The binder covered a mostly loop-built surface of protein-L-isoaspartate O-methyltransferase from Gammaproteobacteria, crossed by short stretches of strand. Nothing was measured in the laboratory: all structures and binding effects here are computational predictions.

Target sequence: MTPRAPLSVRGAQAATHRSPAQRLAEELARQGISHPDVLRVMGQLERHRFVDGAFHERAYEAQSALPIGFAQTISQPAVVALMTQALLDGKRRARVLEVGTGSGYQTAVLAQLCETVFTVERVRALSEQARIRLSSMGLRNVHFGYADGSLGWLPYAPYDGILVTAASAEVPEALLTQLAPHGRLVIPVGAPGQQVLRVVDRRITRYSVQDIAQVSFVPLLGGKV

Starting binder, 63 residues: MKFKPIKGLTQEQMEALYRELLSFLEGLPKEQRKIVLEAYRHTSPDVYSEEMFEELEKEISKQ

Backbone model:
């Protein structure tokens, strides 16, 4: 069976193979991801470049979180897609803070969808590896910080969006105060086995809150290492 | 040590993952270790086997 090509007519000699990233994007769409730019970016980004070679065969499994060293993991592609879609809310976000750079995969997705990405990582080696990796891919709109991300990143605040890739017992106050007017925070909150993906929207005089999914993340830890 | 095979990993790699997570847990305050280990059990069940989690839990309980 020849895969259906999007919006084009093909002759018999046209390539019909889809890359692992393209197949991942198709699976994410089947799972309910609807943002066309999120699907496009994740269908092009070579996720295997963000994990050790031992995990290359598993890199494009929609529900696999994989080790990246320092007892940290790269989030499931499905979770990356869900959080990015939720953060965007059908809008363009100019200035976005990511708390937890990790491998840089979520960072690379954001960098292709937002004007400027600010990303902080508490583990120096991970921060440096991600910076080098993303630079080699030609992503120039990313500012890397080696910092305790539970405090946000104050010198560059405010942010139109904040995305946190580790779970907190409650929403850190520092992150709320660093949201721009009408900005959005996406953060896992709760105890292990009982976490929800929380969306906090800054309004003119208050914040509105909605919980949009059950999730599982490692803890948001303070300090630097 | 000998863990049941995980797809795509050698015994040496599995032992390295175990030691890495154990070292990380041992760096946490004692009262946080079980809660954080439980978070990993929910986050990464396809990378760390239940056997590995059982051994980690045993080790952090000794301390």
């Amino acid at each position: 069976m020849t895969p259906r090509a999007p919006l084009s007519v093909r002759g018999a000699q046209a390539a019909t193979h889809r890359s692992p990233a393209q197949r991942l994007a198709e699976e994410l769409a089947r799972q309910g991801i609807s943002h066309p730019d999120v699907l496009r970016v994740m269908g092009q980004l070579e996720r295997h470049r963000f994990v050790d070679g031992a995990f290359h065969e598993r890199a494009y499994e929609a529900q696999s979180a994989l080790p990246i060293g320092f007892a940290q993991t790269i989030s499931q592609p499905a979770v990356v897609a869900l959080m990015t879609q939720a953060l965007l809310d059908g809008k363009r976000r100019a200035r976005v803070l990511e708390v937890g750079t990790g491998s840089g995969y979520q960072t690379a997705v954001l960098a292709q969808l937002c004007e400027t990405v600010f990303t902080v990582e508490r583990v120096r080696a991970l921060s440096e590896q991600a910076r080098i990796r993303l630079s080699s891919m030609g992503l120039r709109n990313v500012h890397f910080g080696y910092a305790d991300g539970s405090l946000g990143w104050l010198p560059y605040a405010p942010y139109d969006g904040i995305l946190v890739t580790a779970a907190s017992a409650e929403v850190p106050e520092a992150l709320l105060t660093q949201l721009a007017p009408h900005g959005r925070l996406v953060i896992p909150v709760g105890a292990p086995g009982q976490q929800v993906l929380r969306v906090v929207d800054r309004r003119i005089t208050r914040y509105s809150v909605q919980d949009i999914a059950q999730v599982s993340f490692v803890p948001l830890l303070g300090g630097k290492v | 040590m000998k863990f049941k095979p995980i797809k795509g990993l050698t015994q040496e790699q599995m032992e390295a993952l175990y030691r890495e997570l154990l070292s990380f847990l041992e760096g946490l305050p004692k009262e946080q270790r079980k809660i954080v280990l439980e978070a990993y059990r929910h986050t990464s069940p396809d990378v760390y086997s239940e056997e590995m989690f059982e051994e980690l839990e045993k080790e952090i309980s000794k301390q």

The binder's first helix lay along target P67 to A71, and its second ran over P192, V218 and P219. Each step altered the best design so far, called the baseline.

## Step 1: positions 9 and 21

Changing L to A at position 9 and L to I at position 21 likely made a far poorer binder than the baseline. In a binder loop, L9 had rested on target F55, a contact the shorter alanine lost. Position 21 only grazed target A71 either way. Lost hydrophobic cover may explain the drop, though neither change was tested alone.

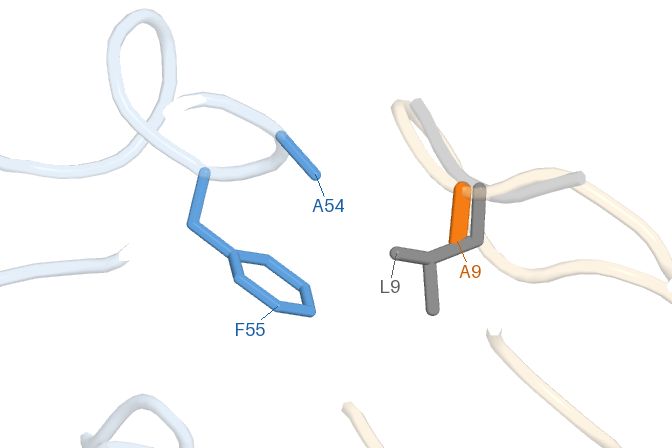
L to A at position 9 near target A54 and F55, with the old side chain gray, the new one orange and target residues blue. Each close-up shows one of several predicted models, with close polar atoms joined by dashes; the text follows the consensus of the predictions, so the two can differ.

## Step 2: positions 17, 39 and 42

With L to M at position 17, A to S at 39 and H to Y at 42, the binder showed a loss of predicted affinity. M17 still met target P67, and Y42 still met P192 and G193. In the second helix, A39 had touched both target P192 and P219, whereas serine kept only P192. A hydroxyl may have suited these nonpolar rings less well.

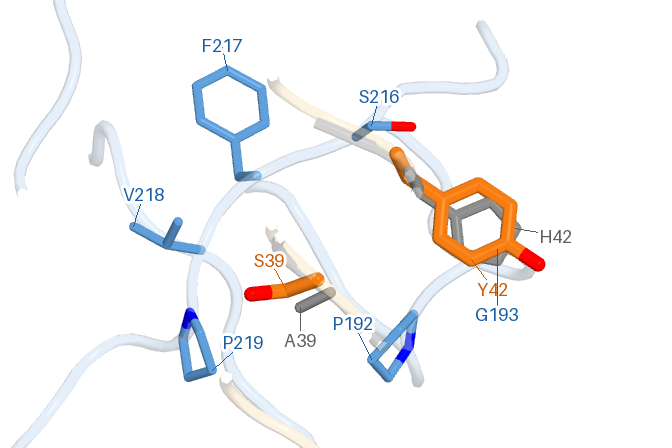
A to S at position 39 and H to Y at 42, near target P192, G193 and P219.

## Step 3: positions 20 and 39

On this prediction, E to Q at position 20 and A to R at 39 would make binding much weaker. The variant could not be placed reliably on the target. E20 had hydrogen-bonded to the backbone of target F70 and A71, which neutral glutamine might do less well, and arginine may have crowded the prolines beside position 39.

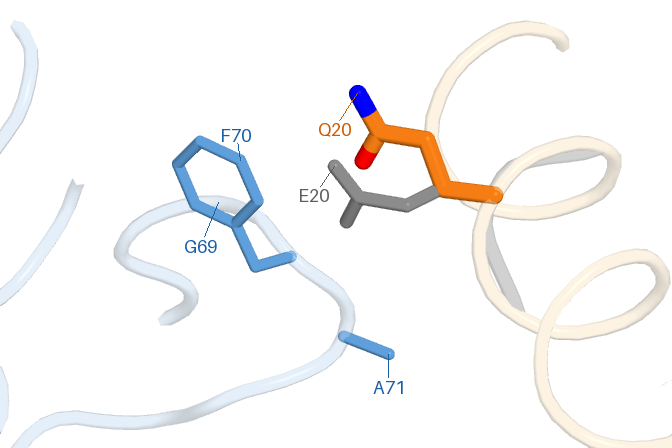
E to Q at position 20, laid onto the earlier design's pose, near target G69, F70 and A71.

## Step 4: positions 9, 20 and 21

Together, L to R at position 9, E to M at 20 and L to Y at 21 badly hurt predicted binding. No dependable bound arrangement emerged. Methionine could not replace the glutamate's hydrogen bonds, arginine put a charge where leucine had covered target F55, and tyrosine added bulk near A71. Any of these could have contributed.

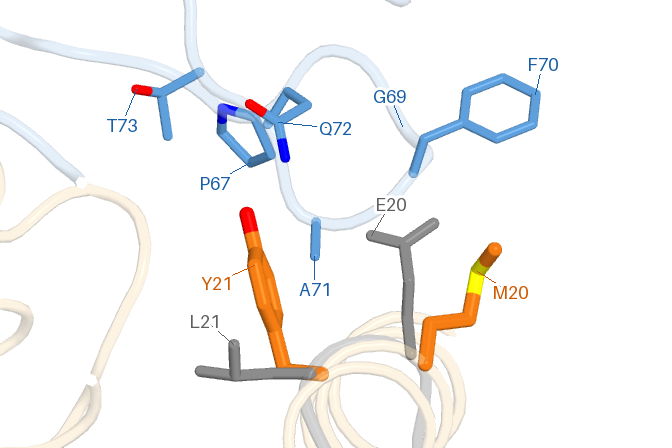
E to M at position 20 and L to Y at 21, laid onto the earlier design's pose, near target G69, F70 and A71.

## Step 5: positions 17 and 46

Changing L to E at position 17 and D to P at 46 likely gave a much poorer binder, whose position on the target was uncertain. Glutamate brought charge to a nonpolar contact with target P67. Proline, which restricts the backbone and lacks an amide hydrogen, may have disturbed the loop where D46 had made a backbone hydrogen bond to target R58.

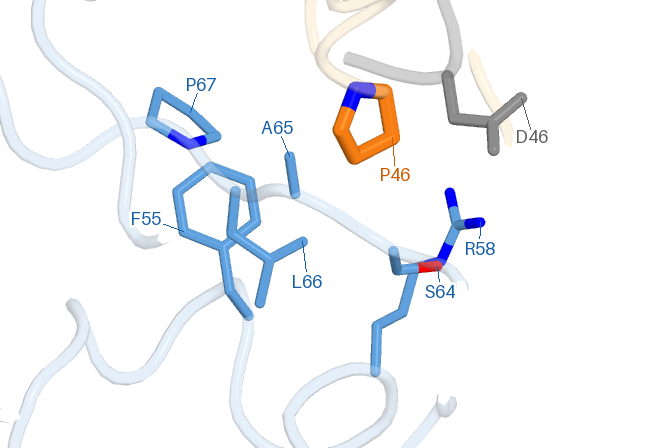
D to P at position 46, near target F55, R58 and P67.

## Step 6: positions 24 and 39

The binder carrying F to L at position 24 and A to P at 39 showed a large loss of predicted affinity. Both positions kept their partners: target A71 and L221 for 24, and P192 and P219 for 39. However, binder E20 lost its hydrogen bonds to F70 and A71. Proline may have distorted the second helix and shifted the fit.

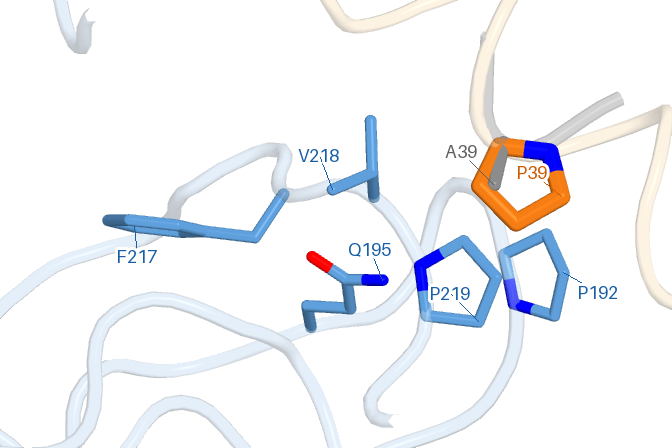
A to P at position 39, near target P192, V218 and P219.

## Step 7: positions 36 and 44

By prediction, V to T at position 36 and S to F at 44 would make binding stronger. T36 stayed against target P219. In the loop after the second helix, S44 had hardly reached target T73, but phenylalanine lay across A65, T73 and V218, plausibly covering unused nonpolar surface. Binder T43 also traded its V218 contact for hydrogen bonds to S216. Both changes entered the baseline.

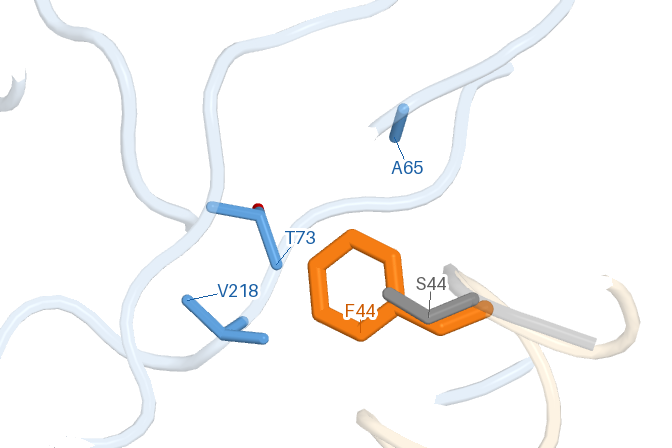
S to F at position 44, near target A65, T73 and V218.

## Step 8: positions 32, 43 and 45

The combination of Q to D at position 32, T to I at 43 and P to G at 45 sharply hurt predicted binding. I43 gave up the hydrogen bonds to target S216 while adding contact with V218. Neither D32 nor G45 steadily touched the target. Binder E20 lost A71 and A39 lost P219, although D46 gained a salt bridge to R58. Glycine may have loosened a loop that proline had braced.

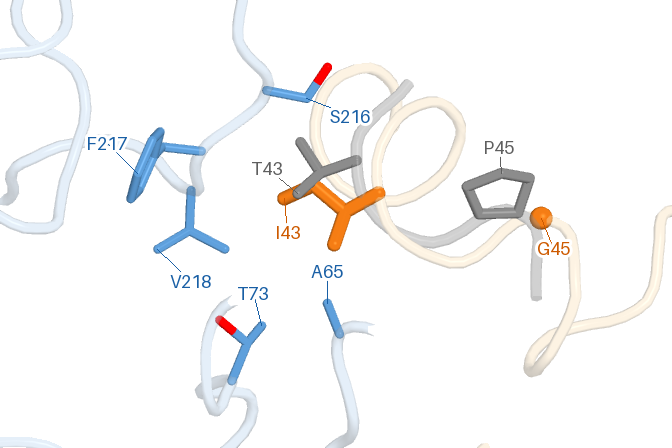
T to I at position 43 and P to G at 45, near target S216, F217 and V218.

## Step 9: positions 43 and 44

Changing T to N at position 43 and F to S at 44 likely left binding on par with the baseline. Serine gave up most of the ring's packing, while N43 hydrogen-bonded to target T73 and the S216 backbone and touched V218. These contacts may have offset the loss. The baseline stayed unchanged.

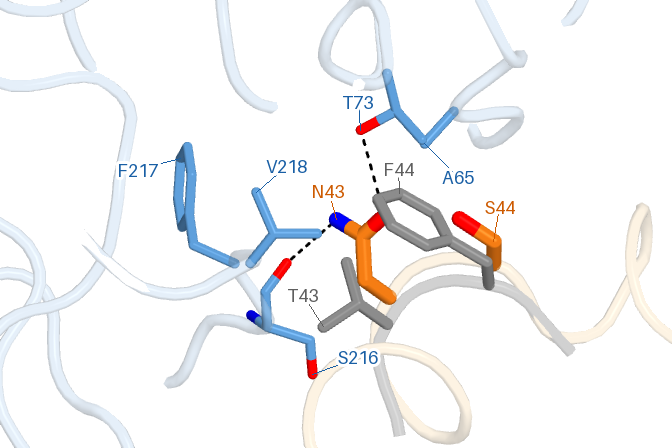
T to N at position 43 and F to S at 44, near target A65, T73 and S216.

## Step 10: positions 24, 32 and 43

With F to G at position 24, Q to D at 32 and T to I at 43, the binder gained predicted affinity. Glycine gave up the ring's packing on target A71 and L221, but binder L21 now met A71 and D32 met L221. I43 spanned target T73, S216, F217 and V218. Binder L17 moved from P67 to F55, E20 left F70, and Y40 gained a hydrogen bond to the Q72 backbone.

Removing the ring may have let the first helix settle differently. Because step 8 shared the other two changes, the contrast pointed to G24 helping, G45 hurting, or both. All three changes were carried forward.

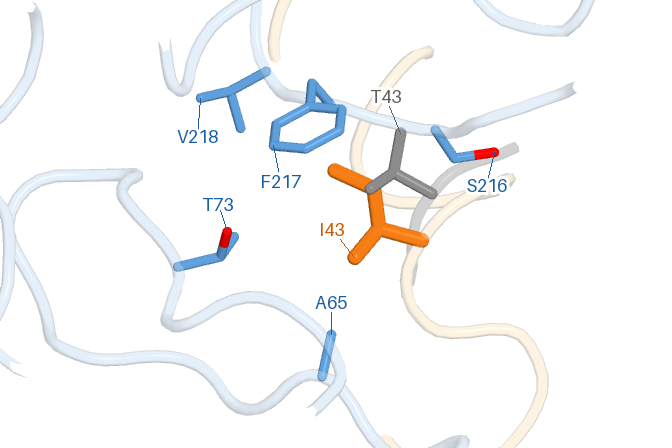
T to I at position 43, near target T73, S216, F217 and V218.

## Step 11: positions 17 and 40

On this prediction, L to Q at position 17 and Y to F at 40 would make binding no different. Q17 still touched target F55. In the second helix, F40 lost the hydrogen bond to the Q72 backbone but packed against A71, Q72, T73 and V218, suggesting that the ring mattered more than the hydroxyl. Neither change was kept here.

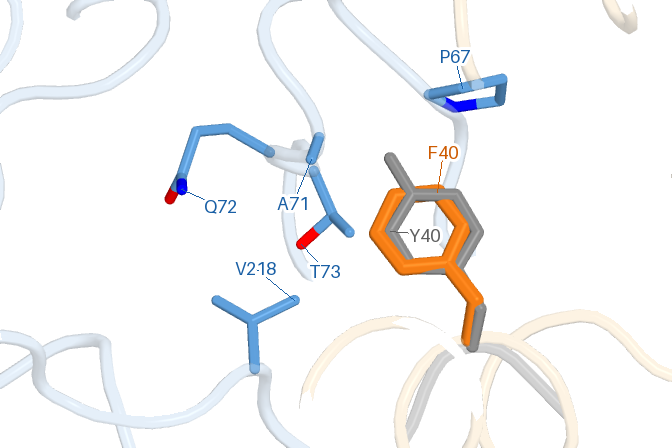
Y to F at position 40, near target A71, Q72, T73 and V218.

## Step 12: positions 40 and 43

Changing Y to R at position 40 and I to L at 43 greatly hurt predicted binding and left no trustworthy model of the complex. Both original side chains had packed against target T73 and V218. A flexible, charged arginine probably replaced the ring poorly, though leucine's different branching could also have mattered.

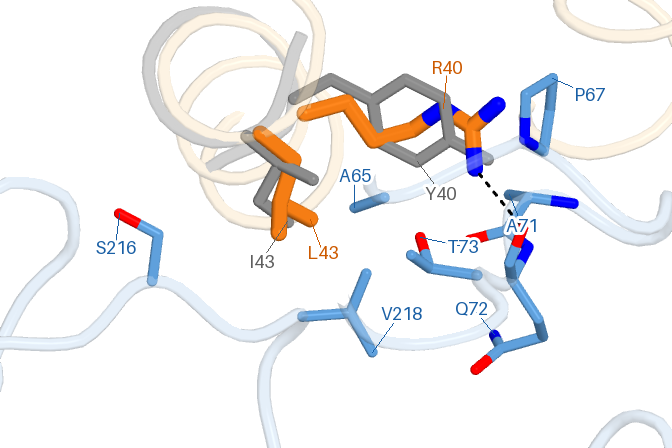
Y to R at position 40 and I to L at 43, near target A71, T73 and V218.

## Step 13: positions 21 and 25

Changing L to V at position 21 and L to M at 25 likely gave a binder level with the baseline, and neither was kept. Valine lost steady contact with target A71, which position 25 only brushed before and after. This edge of the first helix seemed tolerant of modest nonpolar swaps.

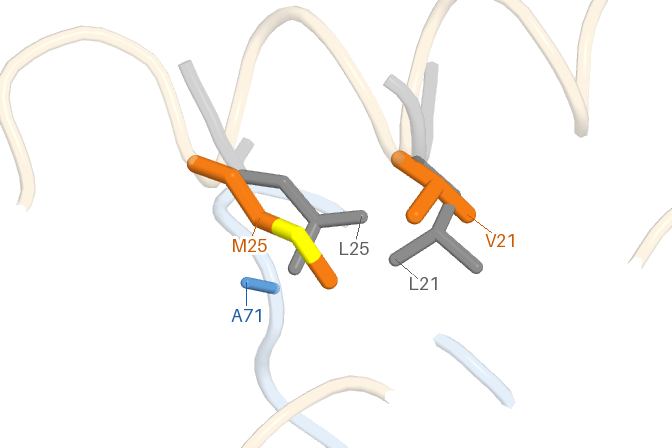
L to V at position 21 and L to M at 25, near target A71.

## Step 14: positions 40 and 42

The binder carrying Y to W at position 40 and H to L at 42 showed a steep loss of predicted affinity. Tryptophan kept only target A71, losing T73, V218 and the hydrogen bond to Q72, so it may have been too large to seat properly. L42 retained P192 but lost G193.

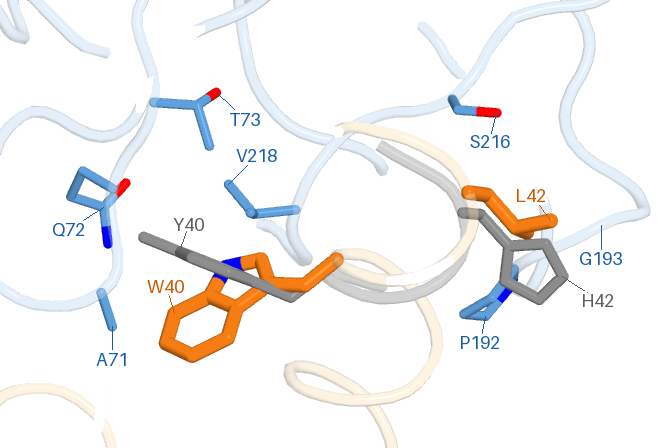
Y to W at position 40 and H to L at 42, near target A71, T73, P192 and G193.

## Step 15: positions 39 and 42

By prediction, A to E at position 39 and H to F at 42 would make binding weaker. E39 added hydrogen bonds to target Q195, S216 and the G193 backbone, while F42 kept the histidine's partners, so the contacts did not explain the decline. Partly burying a charge may have cost more than the new bonds returned.

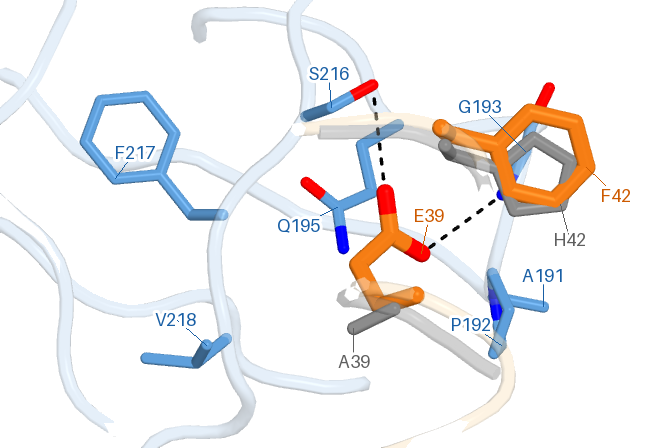
A to E at position 39 and H to F at 42, near target P192, G193, Q195 and S216.

## Step 16: positions 40 and 44

Together, Y to F at position 40 and F to L at 44 helped predicted binding. F40 again traded a hydrogen bond for packing on target Q72, and L44 met A65, L66, P67 and T73, as the ring had in the baseline. Binder V47 gained P67, and D46 gained a backbone hydrogen bond to R58. The smaller leucine may have let this loop sit closer, though it was never tested alone. Both changes joined the baseline.

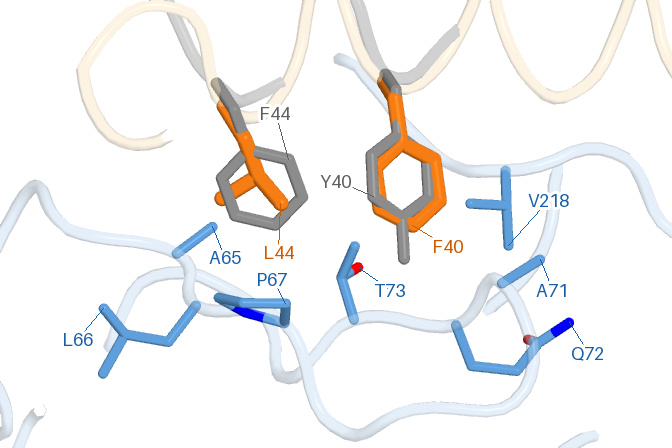
Y to F at position 40 and F to L at 44, near target A65, P67, T73 and V218.

## Step 17: positions 24 and 42

Changing G to F at position 24 and H to Y at 42 likely made a far poorer binder. The restored ring met target A71, binder L17 returned from F55 to P67, and L21 and D32 lost their contacts. This reversed much of the shift in step 10, consistent with bulk at 24 hindering that fit. Y42 still touched P192 and G193, but could have shared the blame.

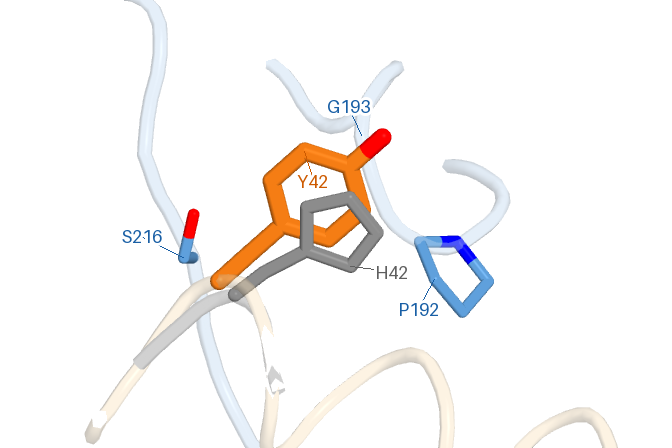
H to Y at position 42, near target P192, G193 and S216.

## What the predictions favored

The best design came from step 16. It carried G24, D32, T36, F40, I43 and L44, had a confidently modelled interface, and was predicted to bind far better than the start.

Final sequence: MKFKPIKGLTQEQMEALYRELLSGLEGLPKEDRKITLEAFRHILPDVYSEEMFEELEKEISKQ

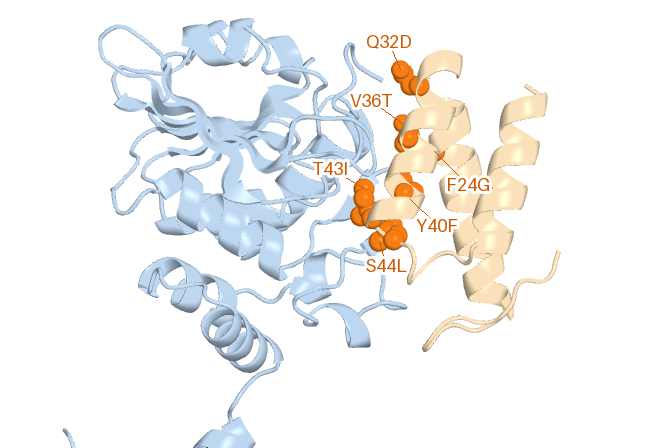
The final complex, with the target pale blue, the binder pale orange and side chains that differ from the start as orange spheres.

The predictions favored a nonpolar core: a phenylalanine-sized ring at binder position 40 over target A71, T73 and V218, isoleucine at 43 against S216 to V218, and leucine at 44 across A65 to P67. Beside it, D46 paired with target R58, while A39 and H42 lay against P192. Every variant replacing A39 or H42 fared worse, always with other changes present. Glycine at 24 accompanied the preferred fit of the first helix, where positions 17, 21 and 25 allowed some variation.

The predictions argued against arginine or tryptophan at 40, proline at 39 or 46, glycine at 45, restored bulk at 24, and replacing L9 or E20, although none was isolated. Overall, they favored well-sized packing side chains over extra hydrogen bonds.